Q: The target is single-stranded DNA-binding protein from Pseudomonadota.

Target sequence: MMAGSLNKVMLIGNLGRDPEVRTFQNGGKVCNLRIATSETWKDRNTGERREKTEWHSVAIFNEGLVRVAEQYLRKGSKVYVEGQLQTRKWQDQSGQDRYSTEIVLHGFGSTLTMLDGRNGDGQSRDDGGYGGGQDSCGGNRGGGYGSGSQSIDDDEIPF

Starting binder: SRAAEFRRDFERFMADFNREYAGKFAAGREDGIEREVRPDYDMLHASYRRYFDMEYPKIAAAQ

Modelled complex:
């Protein structure tokens, strides 16, 4: 009998802010995303709709994916990501241990896919390209998916 | 060496990053609005350290 392991994370969610990209002196780049995923259900006792949002940190080291994120993703953009879950221990300036957990995209098997066609904000599109069907509208919608030519502020993300 | 230069450049990058965030911590306190400056700092710091850990051995091995 062989035992093995799998470290793969798959998420579909919306960006809570624009991608943060930094370029190092040697030309390497890192892109960080904040992705919201949410669940909705009906409360068994009250019949009310309930919603829970989880925030995920994604770090992209793959140069091609950084370029895609930098050029096409914005606050509110809907994406699919595949990566690895990694936790890094580090010490802050006071010597205190801290732990940061990220979904890391750096090798083969990493995926970043745009799901909203880039300009699915509100009720309008402005770049000539058009993806998705009836649910390609942009803007902030409670529990909705998709973003327009400009997403709403991150404090107005439906999740 | 290239490895030493890369480390020096990265340390300079981190010093600039930390200075930037010292300003954001101060601004967050003055606004009276709680901002999640610490979680953002932690996330970015971890990402930049990970970049260094990935690249430094490659550069050291190549020289």
């Amino acid at each position: 009998m062989m035992a093995g392991s799998l470290n793969k994370v798959m998420l579909i969610g919306n960006l809570g802010r624009d991608p943060e990209v930094r370029t190092f002196q040697n030309g390497g780049k890192v892109c960080n995303l904040r992705i919201a995923t949410s669940e909705t259900w009906k409360d068994r006792n009250t019949g009310e709709r309930r919603e829970k949002t989880e925030w995920h940190s994604v770090a992209i080291f793959n140069e091609g994916l950084v370029r895609v994120a930098e050029q096409y993703l914005r606050k509110g953009s809907k994406v699919y990501v595949e990566g690895q879950l990694q936790t890094r221990k580090w010490q802050d300036q006071s010597g205190q241990d801290r732990y940061s957990t990220e979904i890391v995209l750096h090798g083969f098997g990493s995926t970043l896919t745009m799901l909203d066609g880039r300009n699915g904000d509100g009720q309008s599109r402005d770049d000539g390209g058009y993806g998705g069907g009836q649910d390609s509208c942009g803007g902030n919608r409670g529990g909705g998916y998709g973003s327009g030519s400009q997403s709403i502020d991150d404090d107005e993300i439906p999740f | 060496s290239r490895a030493a230069e890369f480390r020096r450049d990265f340390e300079r990058f981190m010093a600039d990053f930390n200075r930037e965030y010292a300003g954001k911590f101060a601004a967050g306190r003055e606004d009276g609005i709680e901002r999640e400056v610490r979680p953002d700092y932690d996330m970015l710091h971890a990402s930049y350290r990970r970049y260094f850990d990935m690249e430094y051995p490659k550069i050291a091995a190549a020289q």

A: All structures and binding outcomes here are computed predictions, not measurements.

Q: Would H45Y+A46V+R49M bind the target more weakly than the starting design, or more strongly?

A: More strongly, the prediction says. Binder A46 only grazes the target, whereas valine nestles against target R88, W90, S100 and E102. Methionine keeps binder position 49 against target R88 without opposing its positive charge, and Y45 meets target W90 as histidine did. Better filling and less repulsion plausibly outweigh binder S47's lost hydrogen bond to target E102. This becomes the best design so far.

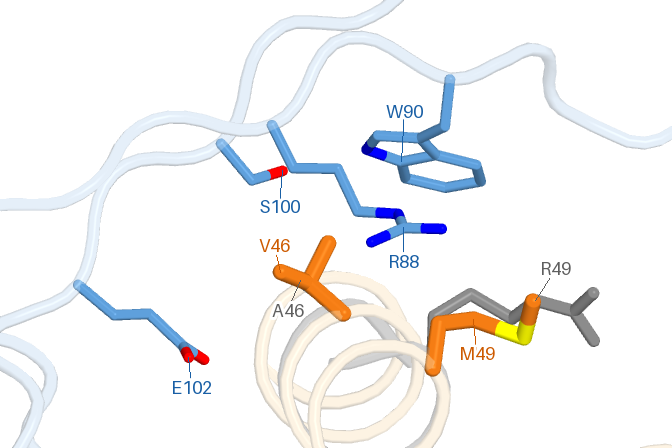
A46V and R49M beside target R88, W90, S100 and E102, with old side chains gray, new ones orange and target residues blue. Only one of the repeated predictions is pictured each time, with dashes for its possible hydrogen bonds; only those that persist from model to model count as bonds in the text.

Q: What's the predicted effect of I33V+S47A+M54L on binding?

A: Negative, strongly so, with no reliable placement on the target. Binder S47 had a hydrogen bond to target N32, M54 lay against target F61 and H106, and I33 had no steady contact. Such conservative swaps leave the size of the loss unexplained.

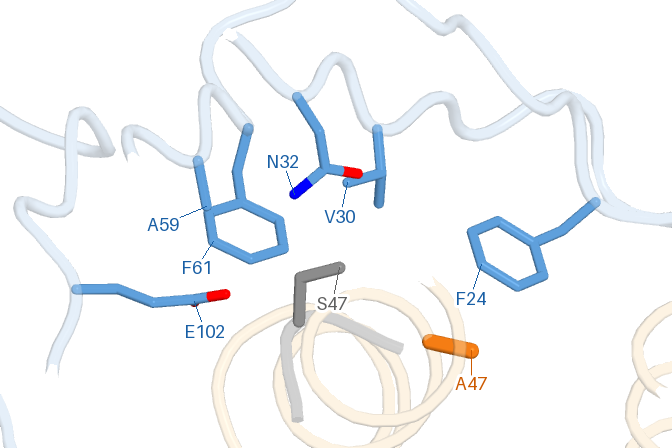
S47A laid onto the earlier pose, near target V30, N32 and E102.

Q: How does N18E+V46A+M49R look for binding?

A: Poor; predicted binding deteriorates. Binder position 18 loses a faint touch on target Q93. Alanine at 46 keeps only target R88, and arginine at 49 again puts like charges together. Y45 remains, which suggests the earlier gain owes something to V46, M49 or both.

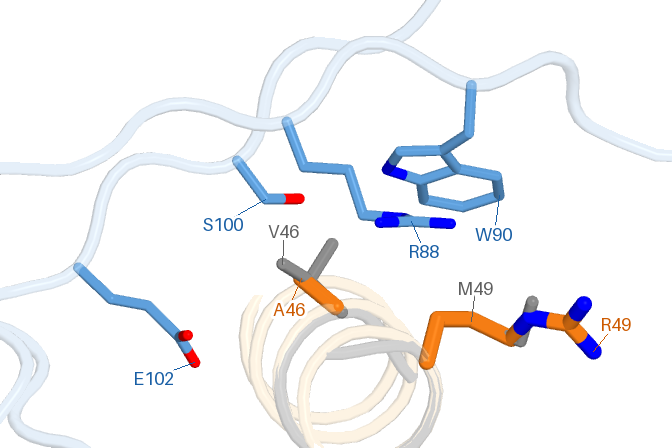
V46A and M49R beside target R88, W90, S100 and E102.

Q: Could F6I+Y41I+Y51S cost the binder some of its grip?

A: Yes, the predicted grip loosens drastically, and no dependable pose emerges. Binder F6 rested on target N26, and Y41 on target W90. Binder Y51 covered target F24, G28, V30 and F61 while hydrogen-bonding to N26. Serine is probably too small for that pocket, though three rings disappear at once.

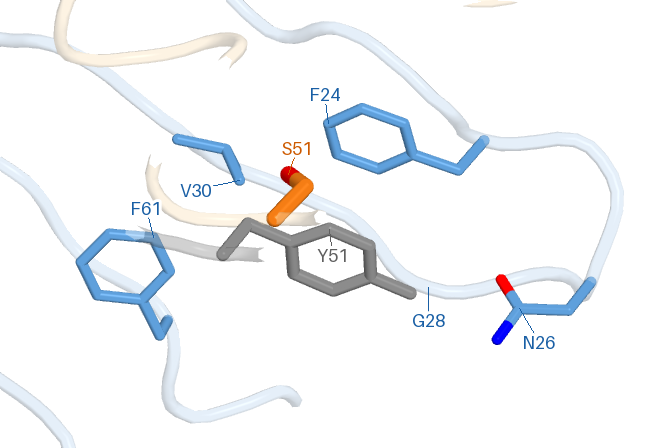
Y51S laid onto the earlier pose, near target F24, N26, V30 and F61.

Q: After Y41V+Y45G+M49Y, does binding go down?

A: Yes, it is predicted to go down. Binder Y49 still lies against target R88, but V41 and G45 both lose target W90. That broad tryptophan ring probably needs larger neighbours, and glycine also tends to destabilize a helix.

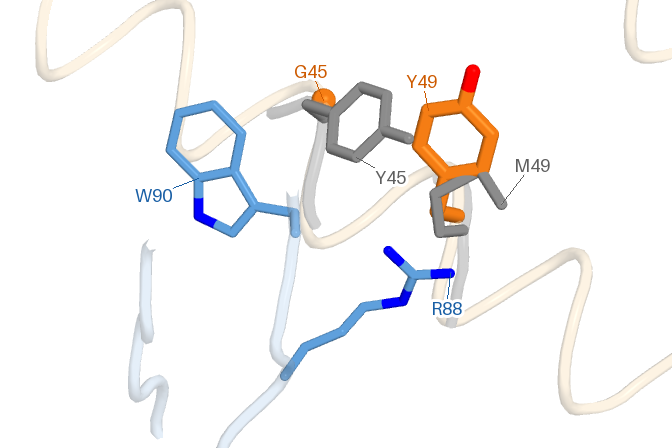
M49Y and Y45G beside target R88 and W90.

Q: Would M43H+L44S+Y45W bind more weakly than the best design so far, or more strongly?

A: Far more weakly, most likely, as the model cannot settle on a pose. Binder M43 lay across target N32, R34 and S57, L44 against target E20 and N32, and Y45 against target W90. Even polar target residues offer carbon surfaces, which methionine and leucine may cover better than histidine and serine.

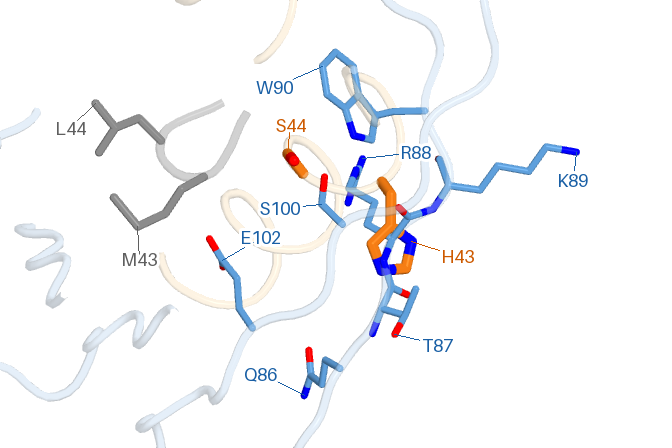
M43H and L44S laid onto the earlier pose, with target R88, W90, S100 and E102.

Q: What's the expected effect of E20W+R38Y+D40Q?

A: Negative. Binder E20 gives up its salt bridge to target R22, and the tryptophan instead meets the target's tail at I157, P158 and F159. Binder Q40 trades a salt bridge with target R17 for a hydrogen bond, while Y38 leaves target R98. The new tail contacts and relieved repulsion apparently fail to repay two lost charge pairs.

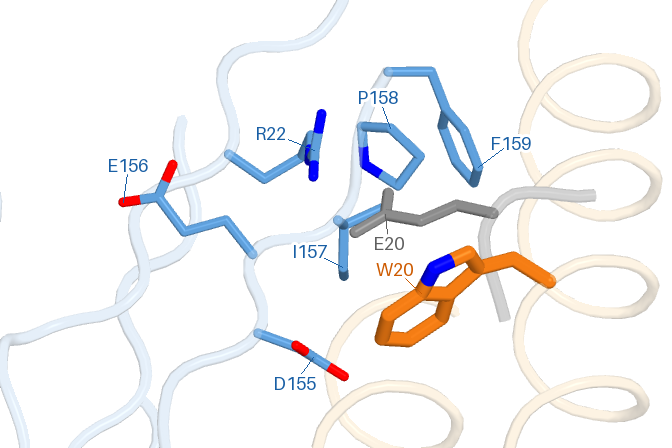
E20W with target R22 and tail residues I157, P158 and F159.

Q: How does binding look with F6E+F10Y+M54S?

A: Very poor in the prediction, with no trustworthy pose. Binder F6 touched target N26, F10 met target F24, and M54 lay on target F61 and H106. Every swap adds polarity, which probably suits those aromatic surfaces badly.

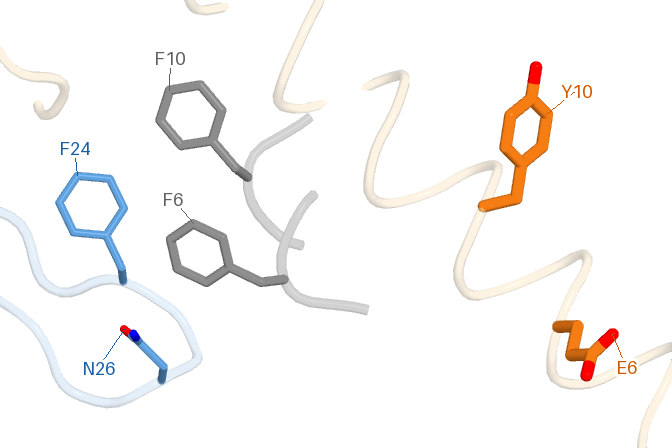
F10Y and F6E laid onto the earlier pose, near target F24 and N26.

Q: Could N18D+Y45H+M54L loosen the grip?

A: No, the predicted grip stays about as before. Binder D18 gains a hydrogen bond to target Q93, H45 keeps target W90, and L54 keeps target F61 and H106. Histidine and leucine seem workable substitutes, but these swaps aren't carried forward.

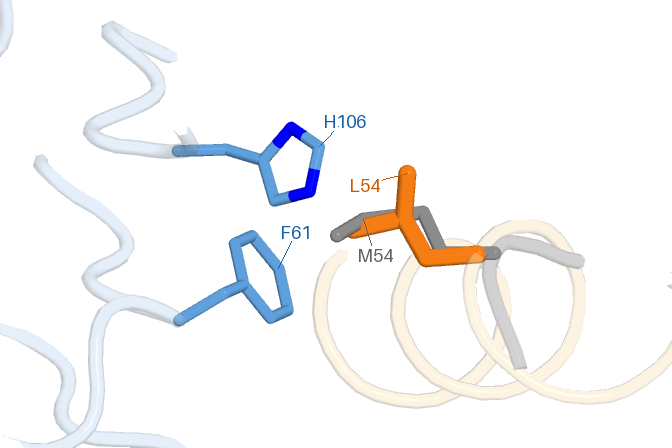
M54L beside target F61 and H106.

Q: Does binding drop after P39E+S47A+M54L?

A: No, it is predicted to rise, making this the best design so far. Binder A47 gives up serine's hydrogen bond to target N32 and sits lightly among target V30, N32, A59, F61 and E102. L54 retains target F61 and H106. Binder position 39 has no steady contact either way, though replacing proline may help the helix. S47A and M54L also appear in the much weaker I33V variant, so their effect seems to depend on accompanying swaps.

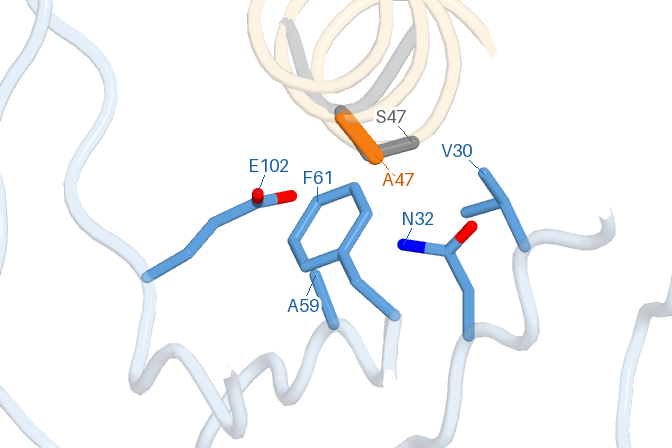
S47A among target V30, N32, A59, F61 and E102.

Q: Would Y21M+D42S+L54I bind more weakly or more strongly?

A: Much more weakly, by prediction, and its placement is uncertain. Binder D42 lay against target W90 and formed a salt bridge with target R98, which serine cannot replace. Binder Y21 only brushed target R22. Isoleucine at 54, facing target F61 and H106, favors a helix less than leucine does and may also contribute.

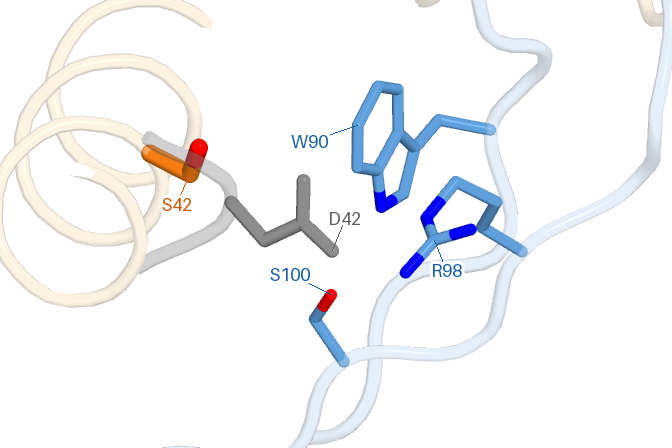
D42S laid onto the earlier pose, near target W90, R98 and S100.

Q: What's the prediction for F10Y+E36M+Y45P?

A: Negative, by a wide margin. The binder shifts, Y10 loses target F24, and position 36 still has no steady contact. Binder P45 touches target W90, but Y41 no longer does, and binder E20 loses its salt bridge to target R22. Proline may distort the second helix, although F10Y could share the blame.

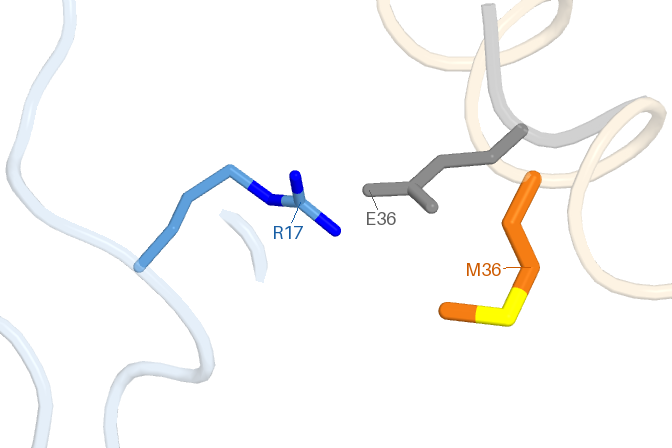
E36M with target R17.

Q: How does Y41M+D42N+Y51K look?

A: Very poor; predicted binding falls and no convincing pose remains. The swaps remove binder Y41's ring from target W90 and neutralize binder D42, the partner of target R98. They also put a charge where binder Y51 met target F24, V30 and F61, a patch probably too greasy for lysine.

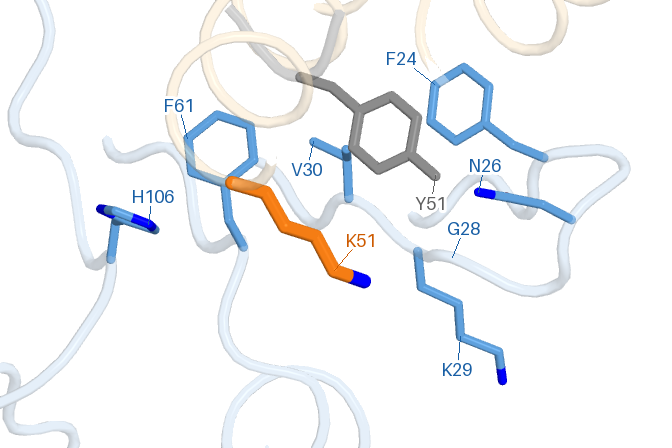
Y51K laid onto the earlier pose, near target F24, N26, V30 and F61.

Q: Could F6M+F17L+Y45W cost some grip?

A: Yes, a great deal in the model, and the pose moves. Binder M6 only skims target N26, L17 loses phenylalanine's slight contact with target R22, and W45 stays on target W90. Binder F10 also loses target F24, and Y51 loses target V30. The phenylalanines may brace the first helix, or tryptophan may be too bulky.

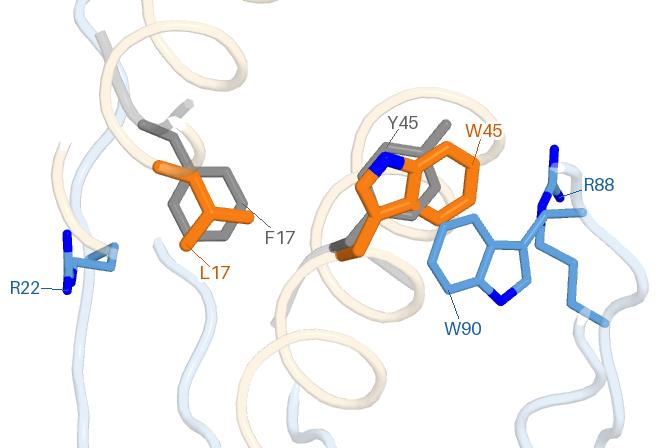
Y45W and F17L with target R22, R88 and W90.

Q: After D9P+R38K+Y48K, does binding fall?

A: Yes, it is expected to fall steeply, with no credible pose. Binder D9 touched target Q25, and proline there may disrupt the first helix. K38 retains the positive charge that sat near target R98. Binder Y48 hydrogen-bonded to target R22 and covered F24 and V30, so lysine probably brings repulsion as well as removing a useful ring.

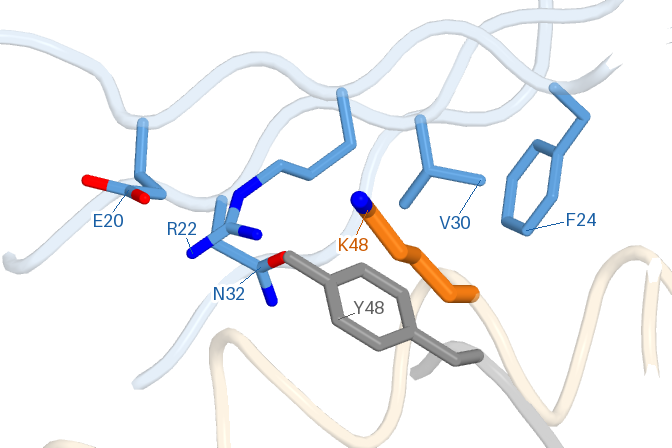
Y48K laid onto the earlier pose, near target R22, F24 and V30.

Q: Is F13V+E20D+M43G a weaker binder or a stronger one?

A: Far weaker, most likely, and it cannot be reliably placed. Binder F13 lay on target R22 and F24, binder E20 paired with target R22, and M43 covered target N32, R34 and S57. All three side chains shrink, so lost reach is a plausible cause.

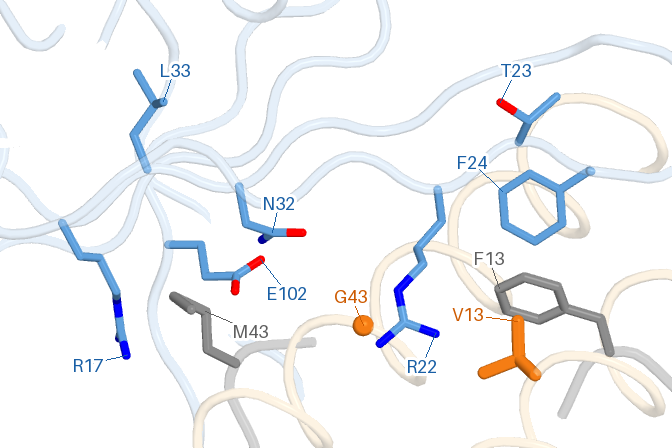
M43G and F13V laid onto the earlier pose, with target R22, F24 and N32.

Q: What does F13M+V46A+A47E do to predicted binding?

A: Harm, and a lot of it, leaving the pose unresolved. Binder position 13 loses the ring that met target R22 and F24, and alanine at 46 offers less to target R88 and W90. Glutamate at 47 would probably crowd a tight space and repel target E102.

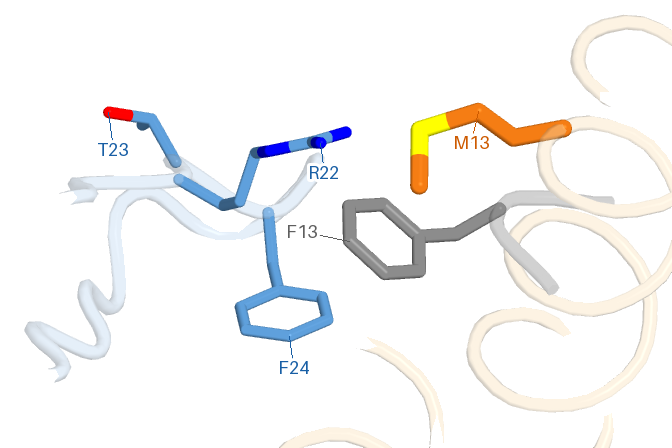
F13M laid onto the earlier pose, near target R22, T23 and F24.

Q: How does F6I+L44S+L54I look for binding?

A: Very poor; predicted binding drops sharply. Binder I6 loses target N26, and S44 exchanges leucine's contact with target E20 and N32 for a hydrogen bond to that glutamate. I54 still meets target F61 and H106, while binder R50 moves near the like-charged target R88. The new hydrogen bond seems insufficient to offset these changes.

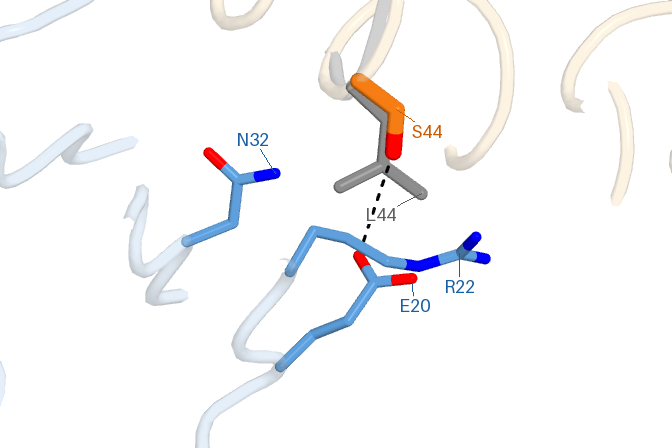
L44S beside target E20, R22 and N32.

Q: Which design is best overall?

A: The one carrying P39E+H45Y+A46V+S47A+R49M+M54L, which is predicted to bind far better than the start, with a confidently modelled interface.

Final binder: SRAAEFRRDFERFMADFNREYAGKFAAGREDGIEREVREDYDMLYVAYMRYFDLEYPKIAAAQ

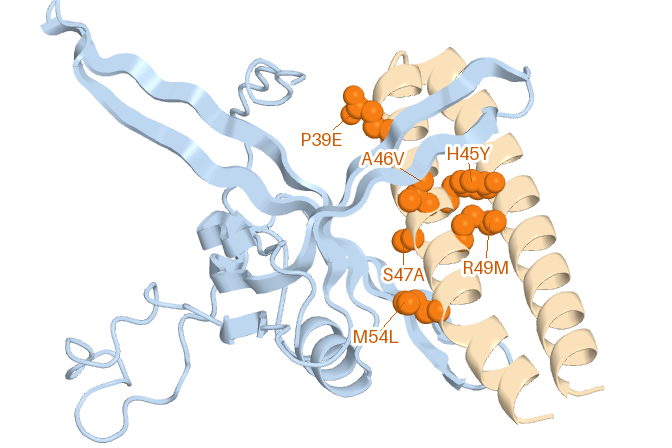
The final complex, target pale blue and binder pale orange, with side chains that differ from the start as orange spheres.

Q: What does this target want from a binder?

A: The predictions favor a second helix that covers two aromatic regions, though grouped swaps make each position's role an inference. Around target W90 and R88, they favor rings at binder 41 and 45, valine at 46 and uncharged methionine at 49. Around target F24, V30 and F61, they favor tyrosines at binder 48 and 51, a small residue at 47 and leucine or methionine at 54. Binder M43 and L44 add nonpolar cover, as do F6, F10 and F13 from the first helix.

The favored design also pairs binder E20, D40, D42 and D53 with target R22, R17, R98 and R88 respectively, and keeps binder R50's hydrogen bond to target Q86. The predictions argue against shrinking the large contact residues, putting charges into the aromatic patches, adding positive charge beside target arginines, and placing proline or glycine mid-helix.